Mutating a nanobody against a Sulfurimonas malate dehydrogenase

The target, malate dehydrogenase from an unclassified Sulfurimonas (possibly just one domain of it): MAAKKPIIDFSNKSISYKEKNCVHQVLRLHPQQMTVDINILENGVKKGILKLPFAHLPKEIKKLVKPN

The starting nanobody: QVQLVESGGGLVQAGGSLRLSCAASGRTISTYAMAWFRQAPGKEREFVAAVSWPGLTNYADSVKGRFTISRDNAKNTVFLQMNSLKPEDTAVYYCAASRKDGYSDYEGLYDYWGQGTQVTVSS

This is the structural model for those sequences.
Amino acid sequence: MAAKKPIIDFSNKSISYKEKNCVHQVLRLHPQQMTVDINILENGVKKGILKLPFAHLPKEIKKLVKPN
Amino acid sequence: QVQLVESGGGLVQAGGSLRLSCAASGRTISTYAMAWFRQAPGKEREFVAAVSWPGLTNYADSVKGRFTISRDNAKNTVFLQMNSLKPEDTAVYYCAASRKDGYSDYEGLYDYWGQGTQVTVSS
């Protein structure tokens, strides 16, 4: 039986990157699934949420959100 | 270079069920994020459900518990099982695919789209 891993909130850390003409702002890491929730902004307007495997974040972003 | 064709739409009474299919051709979709969106007359297209490569799913609150998205990689097909249908589910349903393995409720991140299938739920 594996212990449940708590969600790690990054929404106030200003961790973002650009992809497909959108700003990708990291919101949360879900360590149980190893996925991240990402706020998608286009021209400063929130467009939606992207759920992405942690492994597919840019290398420099992974270093900032890596669970300990 | 991926073509998506939806099928299974039609007229159904409230409380009924329908199963939509989205057949993909051109490339295998086993590593794609797949989603269903819908657009009712006079409304913006809205997110319904998504499934990603690891098998993670997400649903709009309005369909959670009633709709189930699934994927059959052997058939290169995605399904949307719609149960307990309501008149407000009436819409054209679109299948969408993203080359990336993440999924989103933002339609702008999807690269390929089908032409849609009409679902009409009568009271």
């Amino acid at each position: 039986m594996a212990a449940k891993k708590p969600i790690i909130d990054f929404s106030n850390k200003s961790i973002s990157y650009k992809e497909k003409n959108c700003v990708h702002q990291v919101l949360r890491l879900h360590p149980q699934q190893m996925t991240v929730d990402i706020n998608i902004l286009e021209n400063g307007v929130k467009k939606g949420i992207l759920k992405l495997p942690f492994a597919h974040l840019p290398k420099e972003i992974k270093k900032l959100v890596k669970p300990n | 270079q991926v073509q998506l064709v939806e099928s299974g739409g039609g007229l159904v009474q409230a409380g009924g069920s329908l199963r939509l299919s989205c057949a993909a051709s051109g490339r295998t979709i086993s590593t794609y994020a797949m989603a269903w969106f819908r657009q009712a007359p006079g409304k913006e297209r809205e997110f319904v459900a998504a499934v990603s490569w690891p098998g993670l799913t997400n649903y709009a609150d309005s369909v959670k518990g009633r709709f189930t998205i699934s994927r059959d990689n052997a058939k290169n097909t995605v399904f949307l099982q719609m149960n307990s249908l309501k008149p407000e589910d009436t819409a054209v349903y679109y299948c969408a695919a993203s080359r990336k393995d993440g999924y989103s409720d933002y339609e702008g991140l999807y690269d390929y789209w089908g032409q849609g299938t009409q679902v009409t739920v009568s009271s």

All structures and outcomes here are model predictions, and none comes from an experiment. Numbering runs sequentially along each chain, with no antibody scheme.

The site centers on the target strand from Lys47 to Pro53. In the starting binder's CDR3, Tyr103, Ser104 and Asp105 hydrogen bond to that strand's backbone. Binder Tyr106 and Leu109 cover a hydrophobic patch formed by target Ile40 and Leu50. Binder Lys100 and Asp111 form salt bridges with target Glu19 and Lys20 respectively, and binder Asp101 meets target His56 on a helix. Each variant is built on the best design so far, the incumbent, and all mutations are in the binder.

1. With L56Y/G102Y/Y106Q, predicted binding weakens. In the incumbent, Leu56 and Gly102 only graze the target, while Tyr106 rests against target Ile40 and Lys47 and hydrogen bonds to target Glu42. Losing that ring may matter, but the variant has no reliable pose to check this against.

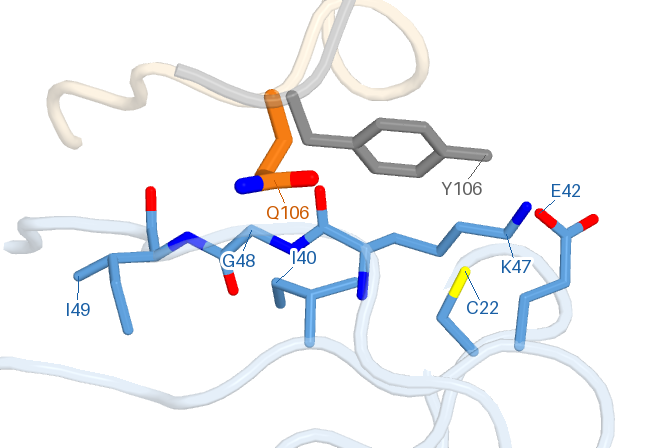
Y106Q laid onto the earlier pose, with the old side chain gray, the new one orange, and target residues including Ile40, Glu42 and Lys47 blue. Throughout, dashed lines are the polar contacts of just the one model drawn; the text goes by what most predictions agree on, which may be fewer bonds.

2. In the Y103L variant, the modelled bond with the target is far stronger than in the incumbent. Leucine keeps tyrosine's backbone hydrogen bond and packing with target Lys51, and binder Leu56 and Asn58 gain contact with target Thr35 and Lys51 respectively. My inference is that leucine's shape lets CDR2 settle closer. Y103L is carried forward.

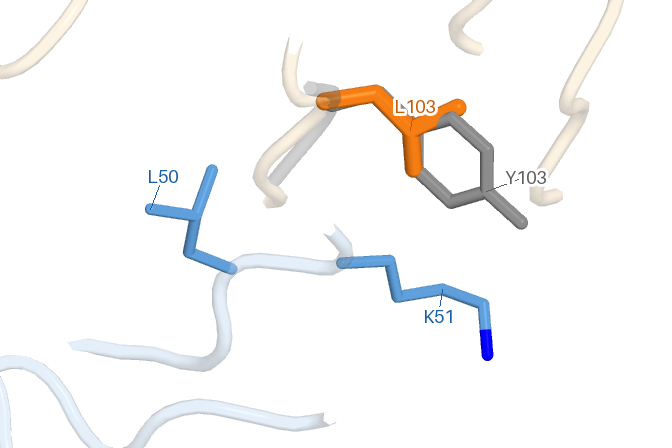
Y103L beside target Leu50 and Lys51.

3. Seemingly, the S98A/L103I/S104Q variant's predicted affinity is far lower than the incumbent's. Alanine cannot reproduce the hydroxyl of binder Ser98, a residue that hydrogen bonds to target Lys20. Glutamine may be too long for the spot where binder Ser104 meets target Ile49 and Leu50. No dependable pose emerges, so both ideas are guesses.

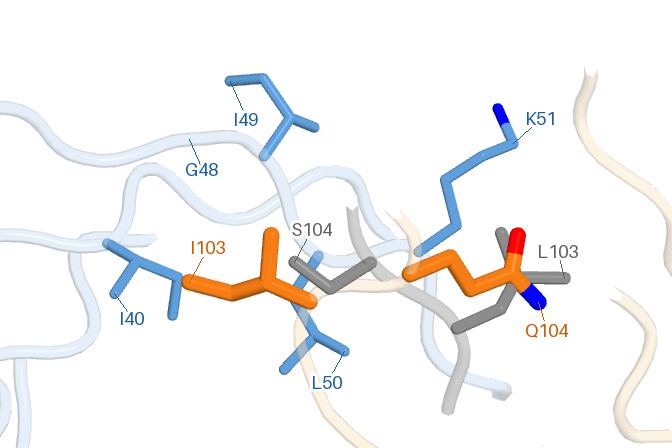
L103I/S104Q laid onto the earlier pose, near target Ile49, Leu50 and Lys51.

4. The way I see it, N58S/G102L/L103V is a large loss for predicted binding. Binder Asn58 and Leu103 both lean on target Lys51, and both get shorter. Meanwhile, a bulky side chain replaces the glycine skimming target Leu50 to Leu52. Any of these could disturb the strand pairing, though the variant's placement is uncertain.

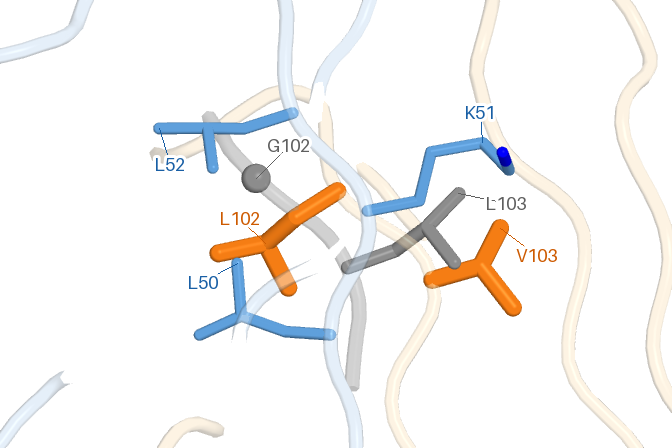
G102L/L103V alongside target Leu50, Lys51 and Leu52.

5. With P54A/L56I/L103E, computed binding weakens sharply. Binder Glu103 keeps the backbone bond and packing with target Lys51, but forms no salt bridge despite the opposite charges. In CDR2, Ile56 loses leucine's contact with target Thr35 and Pro53, and Ala54 makes no lasting contact. Keeping that backbone bond is apparently not enough.

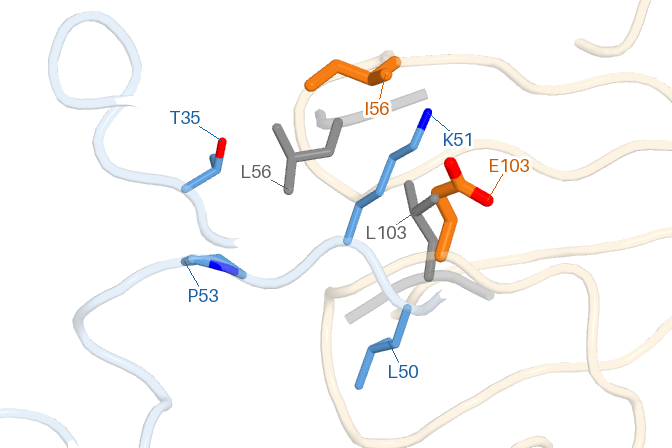
L56I/L103E with target Thr35, Lys51 and Pro53.

6. In the G102N/L109Y/D111N variant, the predicted bond with the target is much weaker than in the incumbent. Asparagine removes the charge that binder Asp111 offers target Lys20, tyrosine adds bulk where binder Leu109 meets target Ile40, and position 102 loses glycine's flexibility. Without a trustworthy pose, I can't choose among these causes.

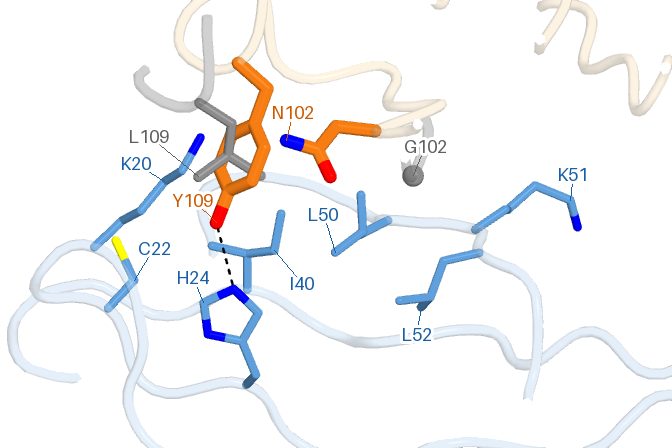
G102N/L109Y near target Lys20, His24, Ile40 and Leu50.

7. The L109E variant's computed affinity seems about the same as the incumbent's. Glutamate retains the backbone hydrogen bond to target Lys20, still lies against target Ile40, and adds a hydrogen bond to target His24. Elsewhere, CDR2 loses its packing with target Thr35 and Lys51, and binder Tyr106 its bond to target Glu42. These changes may cancel out, and the incumbent stays.

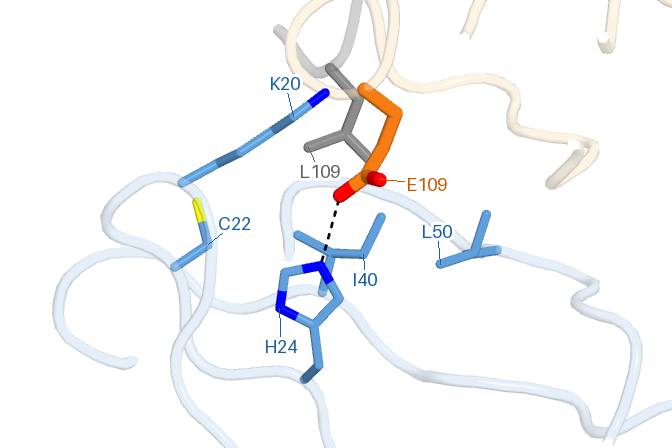
L109E among target Lys20, His24 and Ile40.

8. I read S104T/D105H/Y106G as a heavy loss for modelled binding. The incumbent's Ser104 and Asp105 both hydrogen bond to the backbone of target Ile49. Changing both while deleting the neighboring ring plausibly loosens this whole stretch of CDR3, and the variant cannot be placed with confidence.

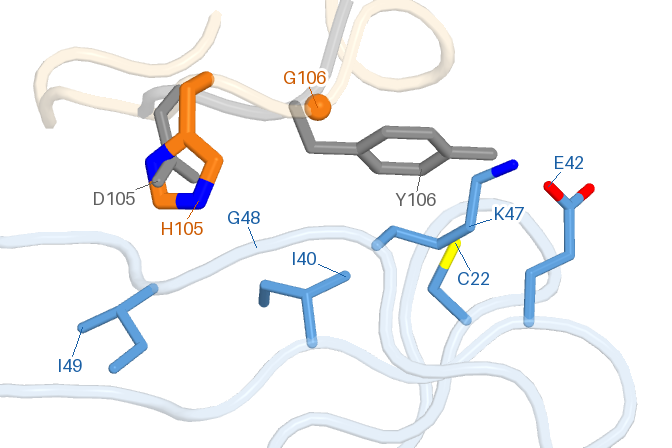
D105H/Y106G near target Ile40, Glu42, Lys47 and Ile49.

9. With P54Y/K100D/S104V, predicted binding falls steeply. Binder Asp100 puts a negative charge near target Glu19, where lysine had a salt bridge. Binder Val104 still touches target Leu50 but, lacking a hydroxyl, drops the bond to target Ile49. Binder Leu103 and Tyr106 also lose their packing with target Lys51 and Ile40 respectively. New CDR2 contacts, including Tyr54 against target Pro53 and His56, apparently do not compensate.

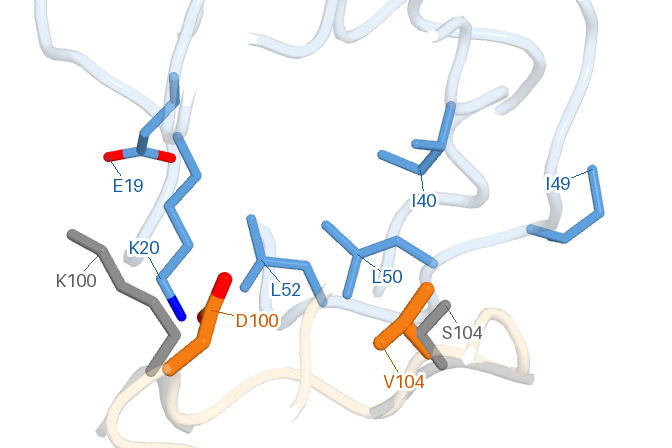
K100D/S104V with target Glu19, Ile49 and Leu50.

10. In the S98D variant, the bond with the target is predicted to be about as strong as in the incumbent. A hydrogen bond to target Lys20 becomes a salt bridge, while binder Asn58 slips off target Lys51. The cost of pulling water away from the charges may offset their attraction. The mutation is not kept.

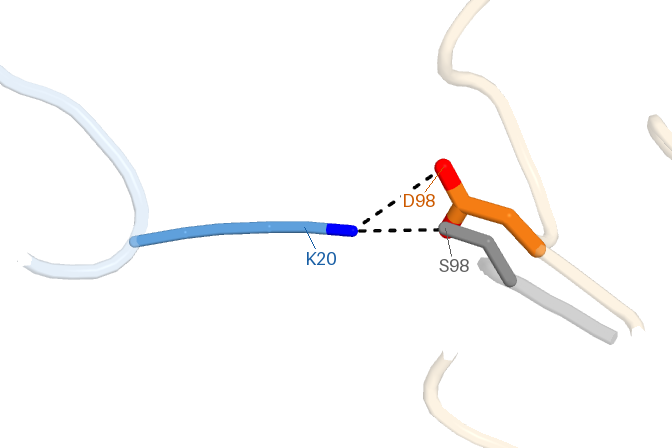
S98D next to target Lys20.

11. Seemingly, the P54Y/L56Y/Y106Q variant's modelled affinity is far below the incumbent's. Large rings enter CDR2 where it approaches target Thr35 and Pro53, and glutamine again replaces the aromatic cover over target Ile40 and Lys47. The pose is unresolved, and since L56Y accompanies Y106Q just as in variant 1, I can't separate their effects.

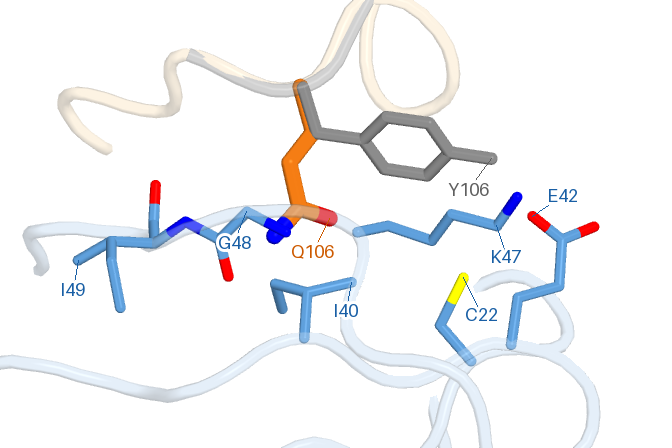
Y106Q laid onto the earlier pose, facing target Ile40, Glu42 and Lys47.

12. The way I see it, L56F/S98Y/K100D is a gain for predicted binding. Binder Tyr98 trades serine's hydrogen bond for packing against target Lys20 and Leu50. Binder Asp100 gives up target Glu19 and hydrogen bonds to target His56, which binder Asp101 releases, while binder Phe56 has no stable contact. I suspect the added hydrophobic cover from Tyr98, though nothing isolates it. All three mutations enter the incumbent.

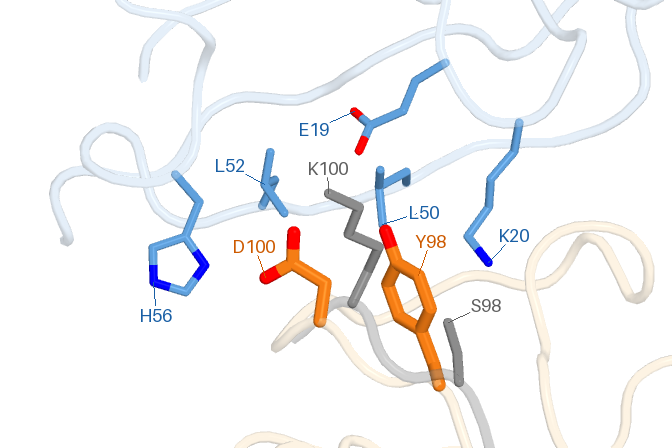
S98Y/K100D with target Glu19, Lys20, Leu50 and His56.

13. With N58D/Y98E/L103Y, expected binding weakens greatly. Binder Asn58 has no regular contact to lose, but Y98E puts a charge where a ring covered target Leu50, and L103Y undoes the favorable swap of variant 2. Both are reasonable suspects, with no firm pose to confirm either.

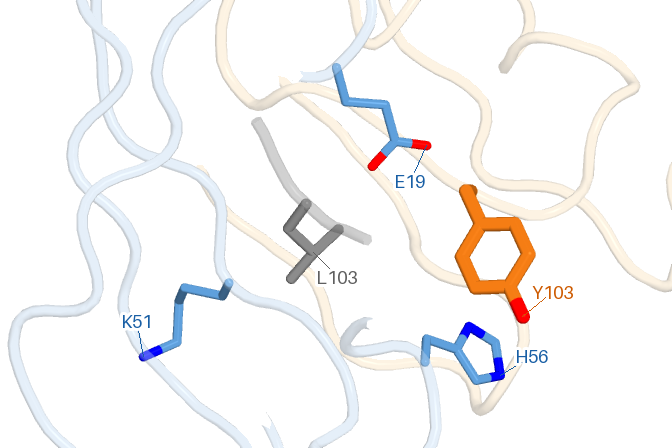
L103Y laid onto the earlier pose, with target Glu19, Lys51 and His56.

14. In the Y98S/Y106V/L109M variant, the computed bond with the target is far weaker than in the incumbent. All three original side chains lie over the patch around target Ile40 and Leu50. Removing both rings probably leaves it poorly covered, although no convincing pose is available.

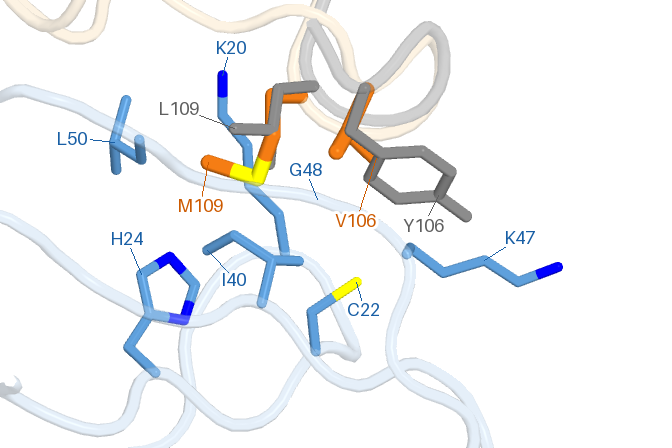
Y106V/L109M near target Ile40, Lys47 and Leu50.

15. The Y98K/L103I/D105L variant's predicted affinity appears much lower than the incumbent's. Binder Lys98 would bring a positive charge toward target Lys20. The other mutations alter residues whose backbones pair with target Lys51 and Ile49, and new side chains could shift that pairing. The variant's position on the target remains unclear.

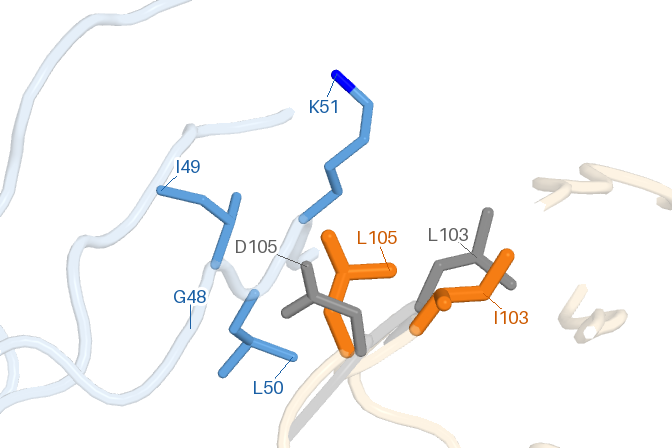
L103I/D105L laid onto the earlier pose, along target Gly48 to Lys51.

16. To my eye, Y98W/Y106H/D111M is a major loss for computed binding. Methionine cannot keep binder Asp111's salt bridge with target Lys20. Tryptophan enlarges the ring by target Leu50, and histidine offers target Ile40 a smaller, more polar one. With no settled pose, the blame stays shared.

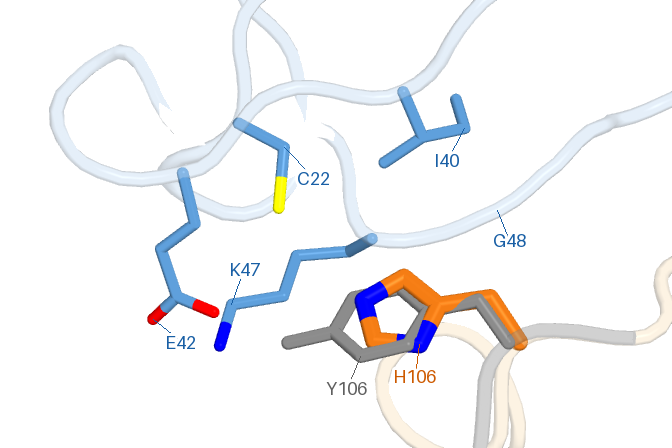
Y106H laid onto the earlier pose, beside target Ile40, Glu42 and Lys47.

17. With G102A/L103I/L109F, modelled binding weakens severely. Several contacts appear: binder Ala102 meets target Leu50 and Leu52, binder Ile103 and Phe56 touch target Lys51, and binder Asp101 regains target His56. However, binder Phe109 leaves target Ile40, and binder Tyr98 leaves target Leu50. Crowding around Leu50 is possible, but the contacts don't explain so large a drop.

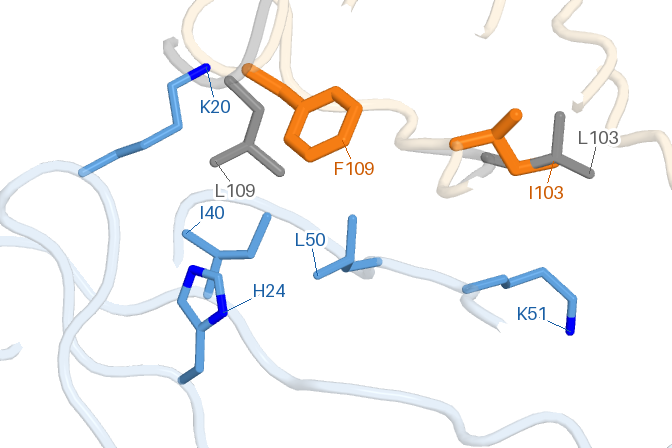
L103I/L109F with target Ile40, Leu50 and Lys51.

18. In the W53S/D100K/L109E variant, the predicted bond with the target is stronger than in the incumbent. Binder Lys100 restores the salt bridge with target Glu19 and lies against target His56. Binder Glu109 hydrogen bonds to target His24 and, through backbone, to target Lys20, and touches target Ile40, though it sits near the like charge of target Glu19. Binder Tyr98 exchanges target Lys20 for Leu52, and binder Tyr106 loses its bond to target Glu42. Binder position 53 makes no persistent contact either way. Since L109E alone is neutral in variant 7, the gain may depend on the other mutations or the changed background. All three are carried forward.

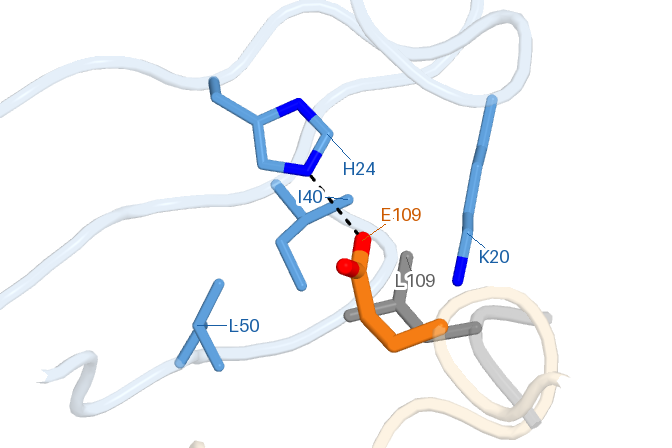
L109E with target Lys20, His24, Ile40 and Leu50.

19. Seemingly, the L103D/Y106M/E109H variant's expected affinity is far lower than the incumbent's. Aspartate puts a short, charged side chain opposite target Lys51, methionine replaces the ring on target Ile40 and Lys47, and histidine may not reproduce glutamate's bond to target His24. No reliable pose results, and the incumbent stands.

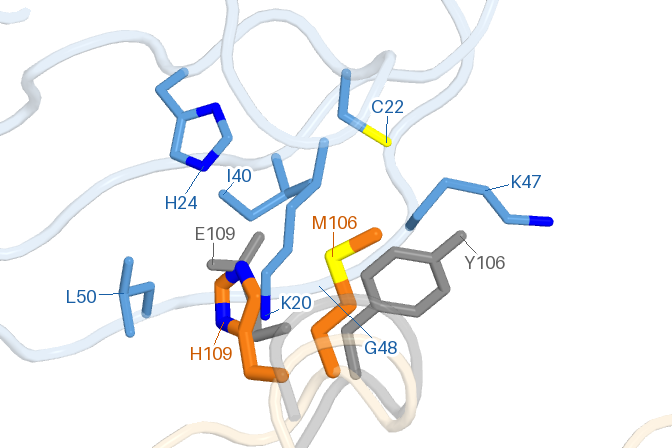
Y106M/E109H near target His24, Ile40 and Lys47.

The best design overall is variant 18, which carries W53S/L56F/S98Y/Y103L/L109E and is predicted to bind far better than the start, with a confidently modelled interface: QVQLVESGGGLVQAGGSLRLSCAASGRTISTYAMAWFRQAPGKEREFVAAVSSPGFTNYADSVKGRFTISRDNAKNTVFLQMNSLKPEDTAVYYCAAYRKDGLSDYEGEYDYWGQGTQVTVSS

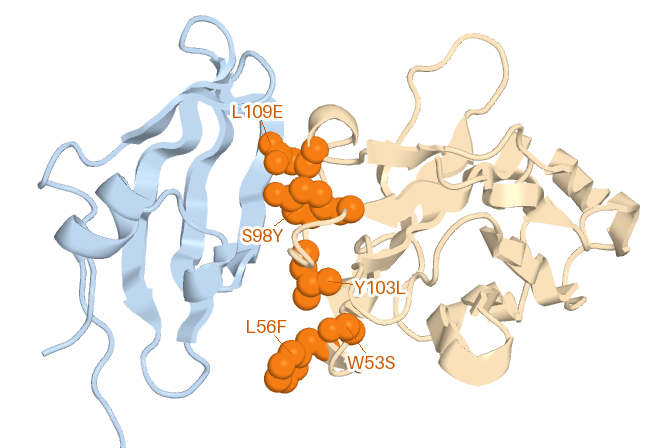
The whole final complex, with the target pale blue, the binder pale orange, and side chains that differ from the start as orange spheres.

The predictions favor a CDR3 whose positions 103 to 105 hydrogen bond to the backbone of target Ile49 and Lys51. Leucine over tyrosine at binder position 103 is the only gain traced to a single mutation. Around it, the favored designs keep a flexible Gly102, a small hydroxyl at Ser104, and Asp105. They also cover hydrophobic surface with rings: binder Tyr98 on target Leu50 and Leu52, and binder Tyr106 on target Ile40 and Lys47. Binder position 109 accepts leucine or glutamate, both of which reach target Ile40.

For charge, the best design pairs its Lys100 with target Glu19 and its Asp111 with target Lys20, although aspartate at 100 appears in both a gain and a loss. CDR2 contacts look dispensable, as the final interface is all CDR3. The predictions argue against enlarging binder Gly102, using beta-branched or acidic residues at 103, and replacing binder Ser104, Asp105, Tyr106 or Asp111, with the caveat that each of those changes is seen only alongside others.